The target is a histidine phosphatase family protein from Gammaproteobacteria.

Target sequence: MGSKQRVLYLVRHAKSSWKDPSLADRNRPLNDRGARNAPDMGRRLAAHGHVPGLIVTSPAKRALMTARAIAGELGIAEADIVVEDDLYFHGSLGMLRVLEQVDDRHGKVMIVGHNPTITHVLNDLADTGIHNMVTCAVAIVGLDMDSWSEVGETFGDLLGYGFPKGREDFSLKG

Starting minibinder sequence: MDLIDELLSLLPIELSEETREYLRKKAREFADQQIKELGITEEEFFEIMAKGEDEELEDNFRDDMGEQRPYFENRQKEKQ

In silico complex, binder last:
Amino acid sequence: MGSKQRVLYLVRHAKSSWKDPSLADRNRPLNDRGARNAPDMGRRLAAHGHVPGLIVTSPAKRALMTARAIAGELGIAEADIVVEDDLYFHGSLGMLRVLEQVDDRHGKVMIVGHNPTITHVLNDLADTGIHNMVTCAVAIVGLDMDSWSEVGETFGDLLGYGFPKGREDFSLKG
Amino acid sequence: MDLIDELLSLLPIELSEETREYLRKKAREFADQQIKELGITEEEFFEIMAKGEDEELEDNFRDDMGEQRPYFENRQKEKQ
Repeated sequence: MGSKQRVLYLVRHAKSSWKDPSLADRNRPLNDRGARNAPDMGRRLAAHGHVPGLIVTSPAKRALMTARAIAGELGIAEADIVVEDDLYFHGSLGMLRVLEQVDDRHGKVMIVGHNPTITHVLNDLADTGIHNMVTCAVAIVGLDMDSWSEVGETFGDLLGYGFPKGREDFSLKG
Repeated sequence: MDLIDELLSLLPIELSEETREYLRKKAREFADQQIKELGITEEEFFEIMAKGEDEELEDNFRDDMGEQRPYFENRQKEKQ
């Protein structure tokens, strides 16, 4: 009885705006480039068959806007985007807590979050060679585990990596 | 003002002394990584940033430092 391969999509939110310094960090939105890059990344995910069953996002406005844009291109209803406070600067343990509690009916899950935590978690889960996830990058991780409750004890494989200026949509070859 | 402090001035955020010291280290790391990845000299990197010649690089810096700050500050609160 082998473990089932689950797929985790780690997404750093798209480029954000610094035009209004009076906004609390949680309320900073995407800038114009981020607003274009997020739906473009969603279209590229769709074109390569990367459609998660669940999207979980930080409550930060920039993360939620990124999640909504990607969901729109993937045909995922906004009502099916889950917001989790533990994704908002609560470190790797916060992100792992979120993942460990995901319903096991979901074989493919997307997390929209923040650096440095999202890069740290990526490299805790796989040997990637990725030093820093850029905004709107998507890392795709394969995890051989029976339950999301095992994620903190599972080491997997980087299946793909893509980012706005990348020409090789999720390909690992240079 | 040194070159790293000039980079940090791109953030429109008031920084405590403790947070500034943390971010100085992170800004140096950002600069070193960009110098390596772009194949430019240190002088070229700081000139690009000072003149605003690469809007994307400037935006990347703001987003990276802007996320390092709350990460650091929340970690400090959790230690108290």

All structures and binding effects described here are inferred by computation, not measured.

The first round changes the binder's Gln33 to Arg, in helix 2, and is predicted to be helpful. The glutamine has no lasting partner, whereas the arginine rests against target Asn132. In helix 4, binder Glu56 also gains contact with target Arg33, and binder Asp63 forms a salt bridge with target Arg28, so the benefit may be partly indirect. This variant becomes the reference, the best design so far, on which further mutations are made.

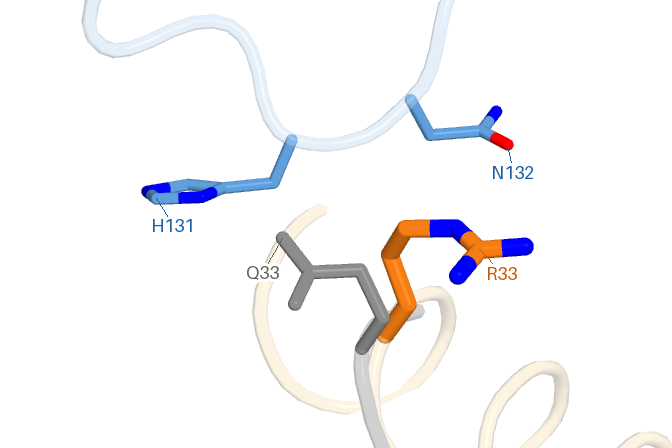
Binder Gln33 to Arg beside target His131 and Asn132, with the old side chain gray, the new one orange and target residues blue. Dashes in these pictures mark polar contacts in a single prediction; the discussion ignores those that don't recur across predictions.

Glu67 to Arg, in the binder's helix 4, underperforms severely in silico. The glutamate pairs with target Arg12, lies against Phe89, and hydrogen-bonds to His13, His114 and the backbone of Asn115. This pocket appears arranged to receive an anion. A longer, positive side chain probably conflicts with it, and the variant has no reliably modelled binding position.

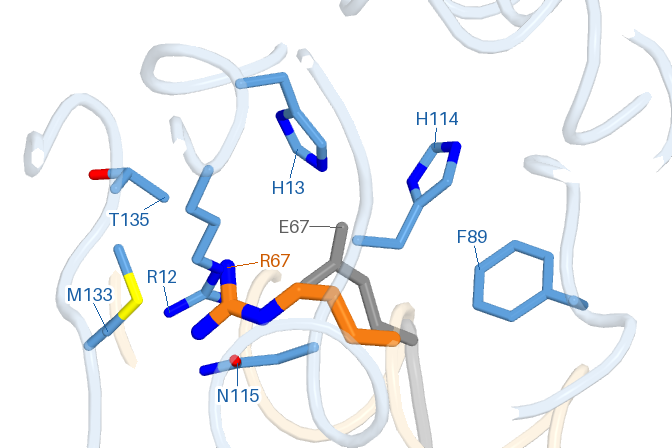
Binder Glu67 to Arg, overlaid on the reference pose, with target Arg12, His13, Phe89, His114 and Asn115.

In the same helix, Glu56 to Leu is predicted to be harmful. Leucine touches target Lys15, Arg33 and Lys165 but cannot keep the glutamate's salt bridge to Lys165. Contacts gained elsewhere, including a salt bridge from binder Asp63 to target Lys15, do not compensate, suggesting that this basic patch prefers an acid. Glu56 stays.

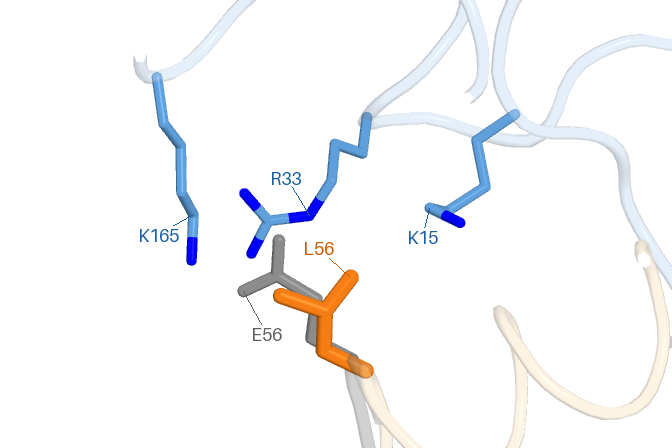
Binder Glu56 to Leu near target Lys15, Arg33 and Lys165.

One turn along, Asp59 to Glu outperforms the reference in silico. Both acids lie against target Lys15, but glutamate also forms a salt bridge with target Arg33. Its extra methylene group plausibly brings the same charge within reach of a new partner. The mutation joins Arg33 in the reference.

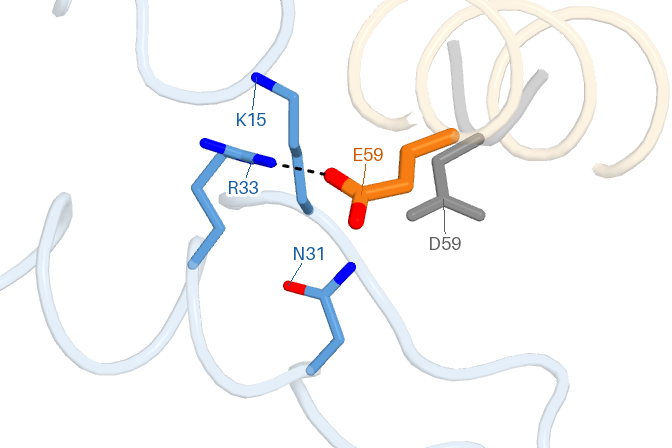
Binder Asp59 to Glu near target Lys15, Asn31 and Arg33.

The next round combines Glu55 to Arg and Glu56 to Tyr, both in helix 4, and is predicted to be very harmful. In the reference, binder Glu55 only grazes target Arg33, while Glu56 now forms salt bridges with target Lys15, Arg33 and Lys165. The variant cannot be placed with confidence and is dropped. Removing two acids and adding a base probably spoils the charge match, though the two mutations cannot be judged separately.

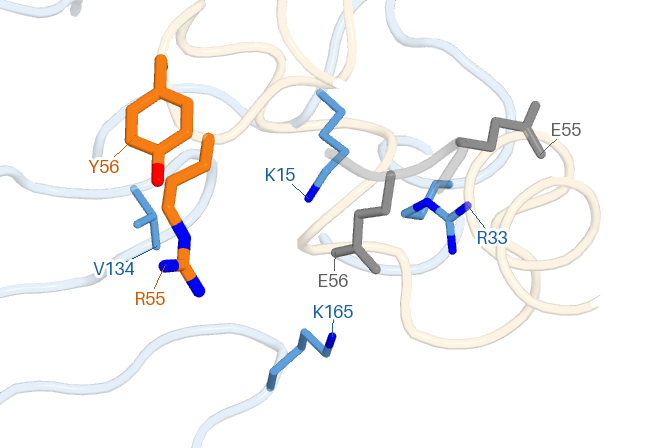
Binder Glu55 to Arg and Glu56 to Tyr, overlaid on the reference pose, with target Lys15, Arg33, Val134 and Lys165.

Pro12 to Tyr, in a binder loop, underperforms in silico. Proline nestles against target Trp18 and Pro21, whereas tyrosine finds no stable contact, and neighboring binder Leu11 loses touch with Trp18 too. The compact, rigid proline ring may shape the loop to fit this surface, and it is retained.

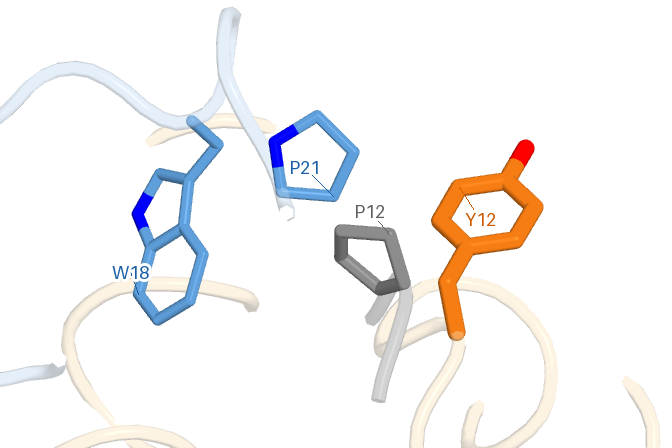
Binder Pro12 to Tyr beside target Trp18 and Pro21.

Back in helix 4, Glu67 to Asp is predicted to be harmless. The shorter acid keeps the links to target Arg12, His13 and His114, giving up the backbone hydrogen bond to Asn115 but adding a salt bridge with target Arg62. Nearby, binder Asp63 loses its hydrogen bond to target Trp18. The pocket seems to accept a carboxylate at either length. With no clear gain, the reference keeps glutamate.

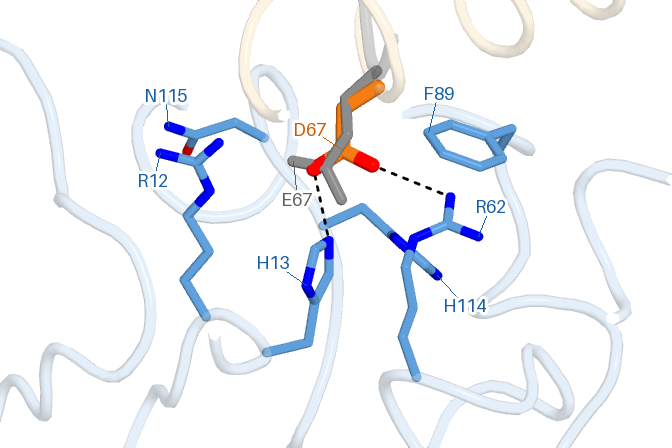
Binder Glu67 to Asp among target Arg12, His13, Arg62, Phe89, His114 and Asn115.

Changing the binder's Glu59 to Lys makes the design underperform by a wide margin in silico. The glutamate touches target Lys15 and pairs with target Arg33, both of which would be expected to repel lysine. No dependable model of the complex emerges, and Glu59 remains.

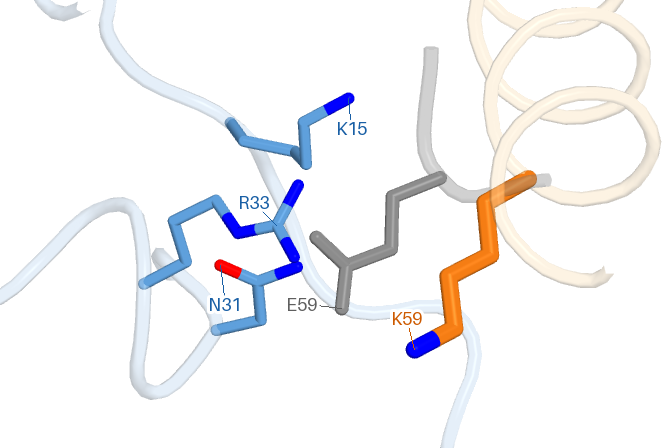
Binder Glu59 to Lys near target Lys15, Asn31 and Arg33.

Arg69 to Trp, also in helix 4, is predicted to be harmful and is not kept. Arginine merely brushes target Asp25, and tryptophan makes no persistent contact. Elsewhere, binder Glu56 loses its salt bridge to target Arg33, and binder Asp63 and Glu67 lose hydrogen bonds to target Trp18 and His114, respectively. The helix may sit differently, but the local contacts do not explain why.

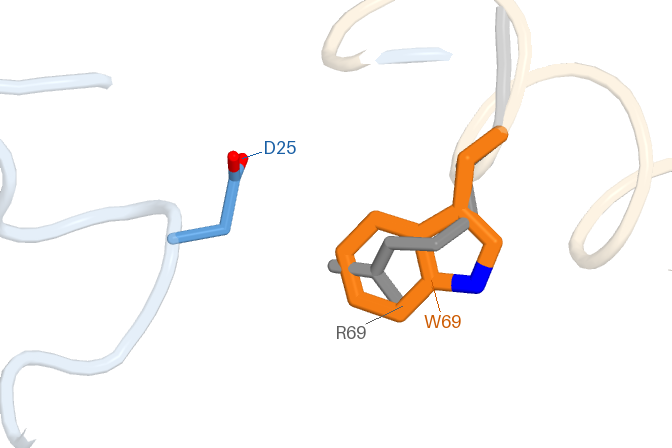
Binder Arg69 to Trp beside target Asp25.

Midway along this helix, Asp63 to Tyr underperforms heavily in silico. The aspartate hydrogen-bonds to target Ser16 and Trp18, rests against Thr135 and pairs with Arg28. A bulky, neutral ring probably neither fits this space nor replaces its polar network. The variant lacks a convincing bound arrangement and is discarded.

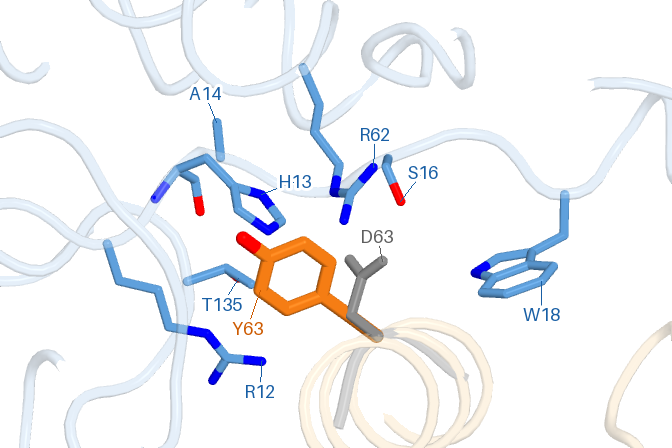
Binder Asp63 to Tyr, overlaid on the reference pose, with target Arg12, His13, Ser16, Trp18 and Thr135.

The binder mutation Glu67 to Phe is predicted to be very harmful. Phenylalanine cannot supply the salt bridge to target Arg12 or the hydrogen bonds to the target histidines, and its placement is left uncertain. Together with the arginine and aspartate variants, this points to a need for negative charge, even with target Phe89 close by. The reference stands.

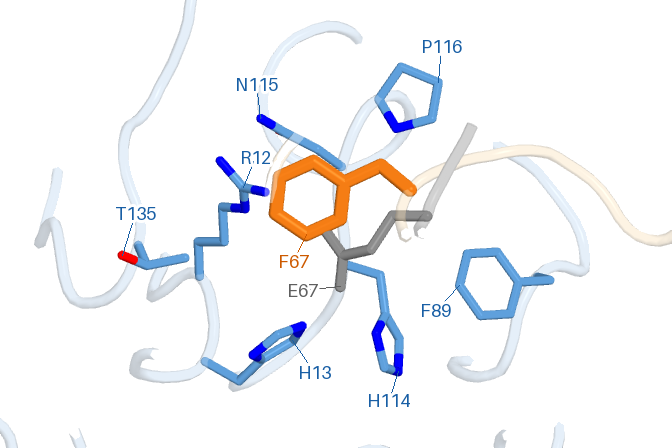
Binder Glu67 to Phe, overlaid on the reference pose, with target Arg12, His13, Phe89, His114 and Asn115.

Asn60 to Asp and Gly66 to Ile, made together in helix 4, greatly underperform in silico. Position 60 trades a hydrogen bond to target Lys15 for a salt bridge, and isoleucine presses on target Trp18, which glycine only skims. Although other contacts also appear, binder Leu11, Pro12 and Glu59 part from target Trp18, Pro21 and Lys15, respectively. The added bulk may displace the binder loop, but neither mutation is tested alone. Both are dropped.

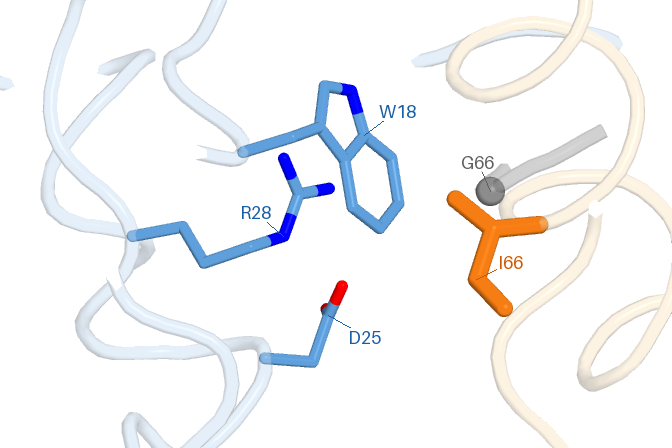
Binder Gly66 to Ile near target Trp18, Asp25 and Arg28.

Gln34 to Glu in helix 2 and Pro70 to Val in helix 4 together outperform the reference in silico. Position 34 has no lasting target contact before or after. Valine preserves the proline's contact with target Phe89 and adds one with Asp25, although binder Glu67 loses its hydrogen bond to target His114. Replacing proline could relieve helical strain, and the added acid could suit the basic site at long range, but their contributions are not separated. Both enter the reference.

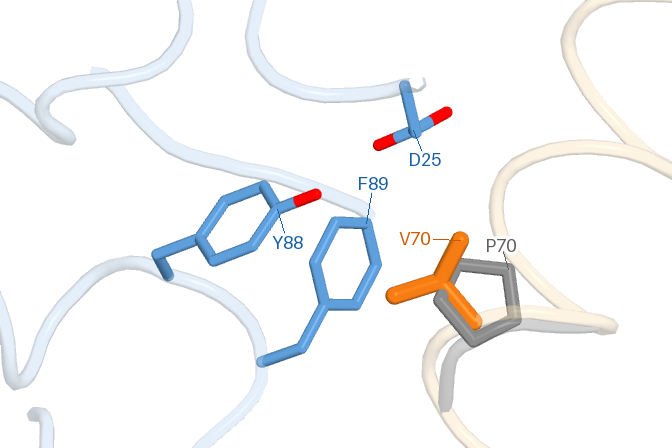
Binder Pro70 to Val near target Asp25, Tyr88 and Phe89.

Gln68 to Glu, in helix 4, is predicted to be harmless. These similarly shaped residues both lie against target Pro116, and the new charge finds no partner, which may explain the lack of change. The reference keeps glutamine.

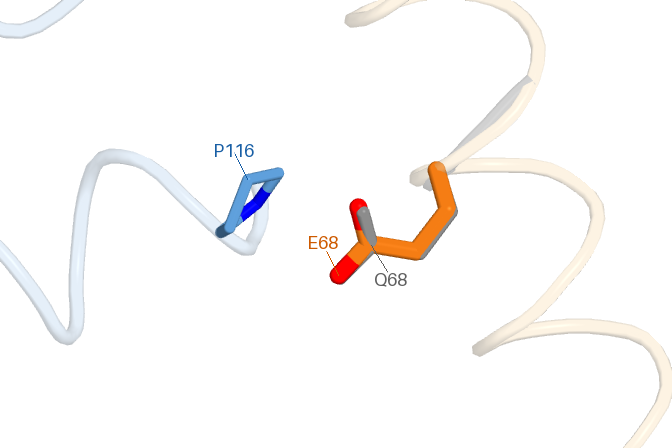
Binder Gln68 to Glu beside target Pro116.

A turn earlier, Asp64 to Ser roughly matches the reference in silico. A salt bridge with target Arg12 dwindles to a glancing contact, and binder Glu67 sits less closely against target His13. The bridge seems dispensable, perhaps because Glu67 also pairs with Arg12. The mutation is not adopted.

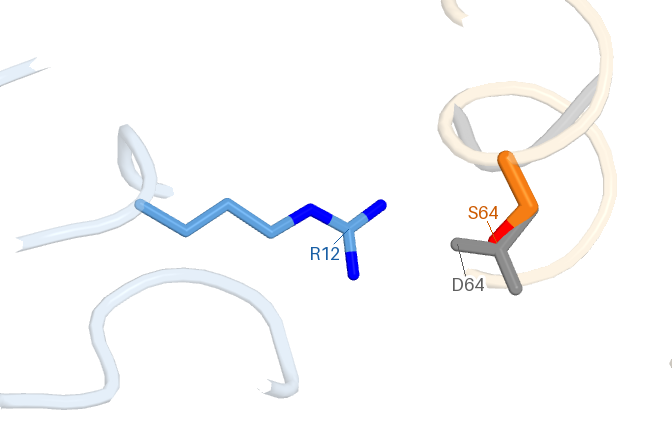
Binder Asp64 to Ser beside target Arg12.

In helix 2, changing the binder's Arg33 to Ser is predicted to be harmless. The contact with target Asn132 disappears at no clear cost, so it is unlikely by itself to explain the earlier advantage over glutamine. Arginine stays in the reference.

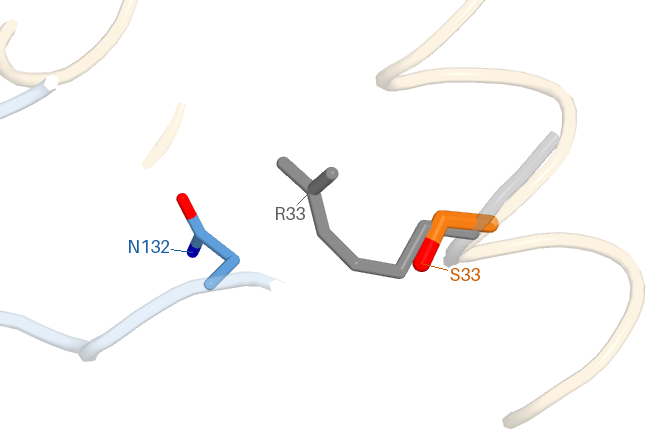
Binder Arg33 to Ser beside target Asn132.

Tyr71 to Phe, in helix 4, performs about as well as the reference in silico. Either ring lies against target Phe89 and Pro116, suggesting that the hydroxyl adds little. Tyrosine is retained.

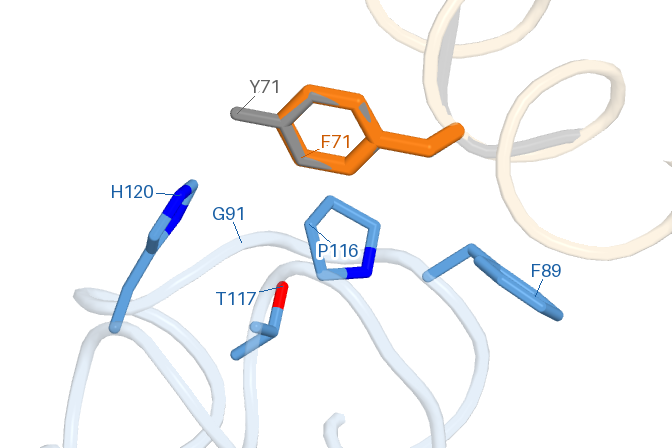
Binder Tyr71 to Phe among target Phe89, Gly91, Pro116, Thr117 and His120.

The best design overall carries Gln33 to Arg, Gln34 to Glu, Asp59 to Glu and Pro70 to Val. It far outperforms the starting design in silico, and its interface is modelled with confidence.

Final sequence: MDLIDELLSLLPIELSEETREYLRKKAREFADREIKELGITEEEFFEIMAKGEDEELEENFRDDMGEQRVYFENRQKEKQ

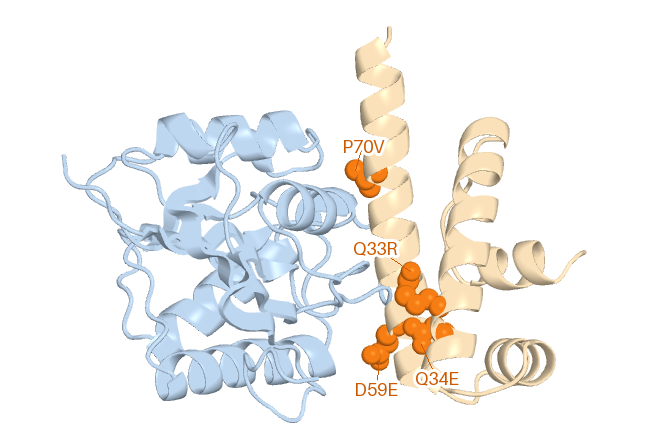
The final complex, with the target pale blue, the binder pale orange and side chains that differ from the start as orange spheres.

The predictions favor a binder that presents an acidic helical face to this target. Binder position 67 needs a carboxylate, Glu or Asp, for the pocket formed by target Arg12, His13 and His114, while binder Asp63 suits target Ser16, Trp18 and Arg28. Glutamates at 56 and 59 complement the patch of target Lys15, Arg33 and Lys165, with the longer acid preferred at 59.

Nonpolar contacts flank these charges. Binder Pro12 fits target Trp18 and Pro21, and either Tyr or Phe at 71 covers target Phe89 and Pro116. Binder Val70 is favored too, at least in company with Glu34. There is more latitude at binder positions 33 and 64, which accept serine, and at 68, which accepts glutamate.

The predictions argue against positive charge at binder positions 59 and 67, aromatic replacements at 12, 63, 67 and 69, loss of the acid at 56, and the combination of Asp60 with Ile66.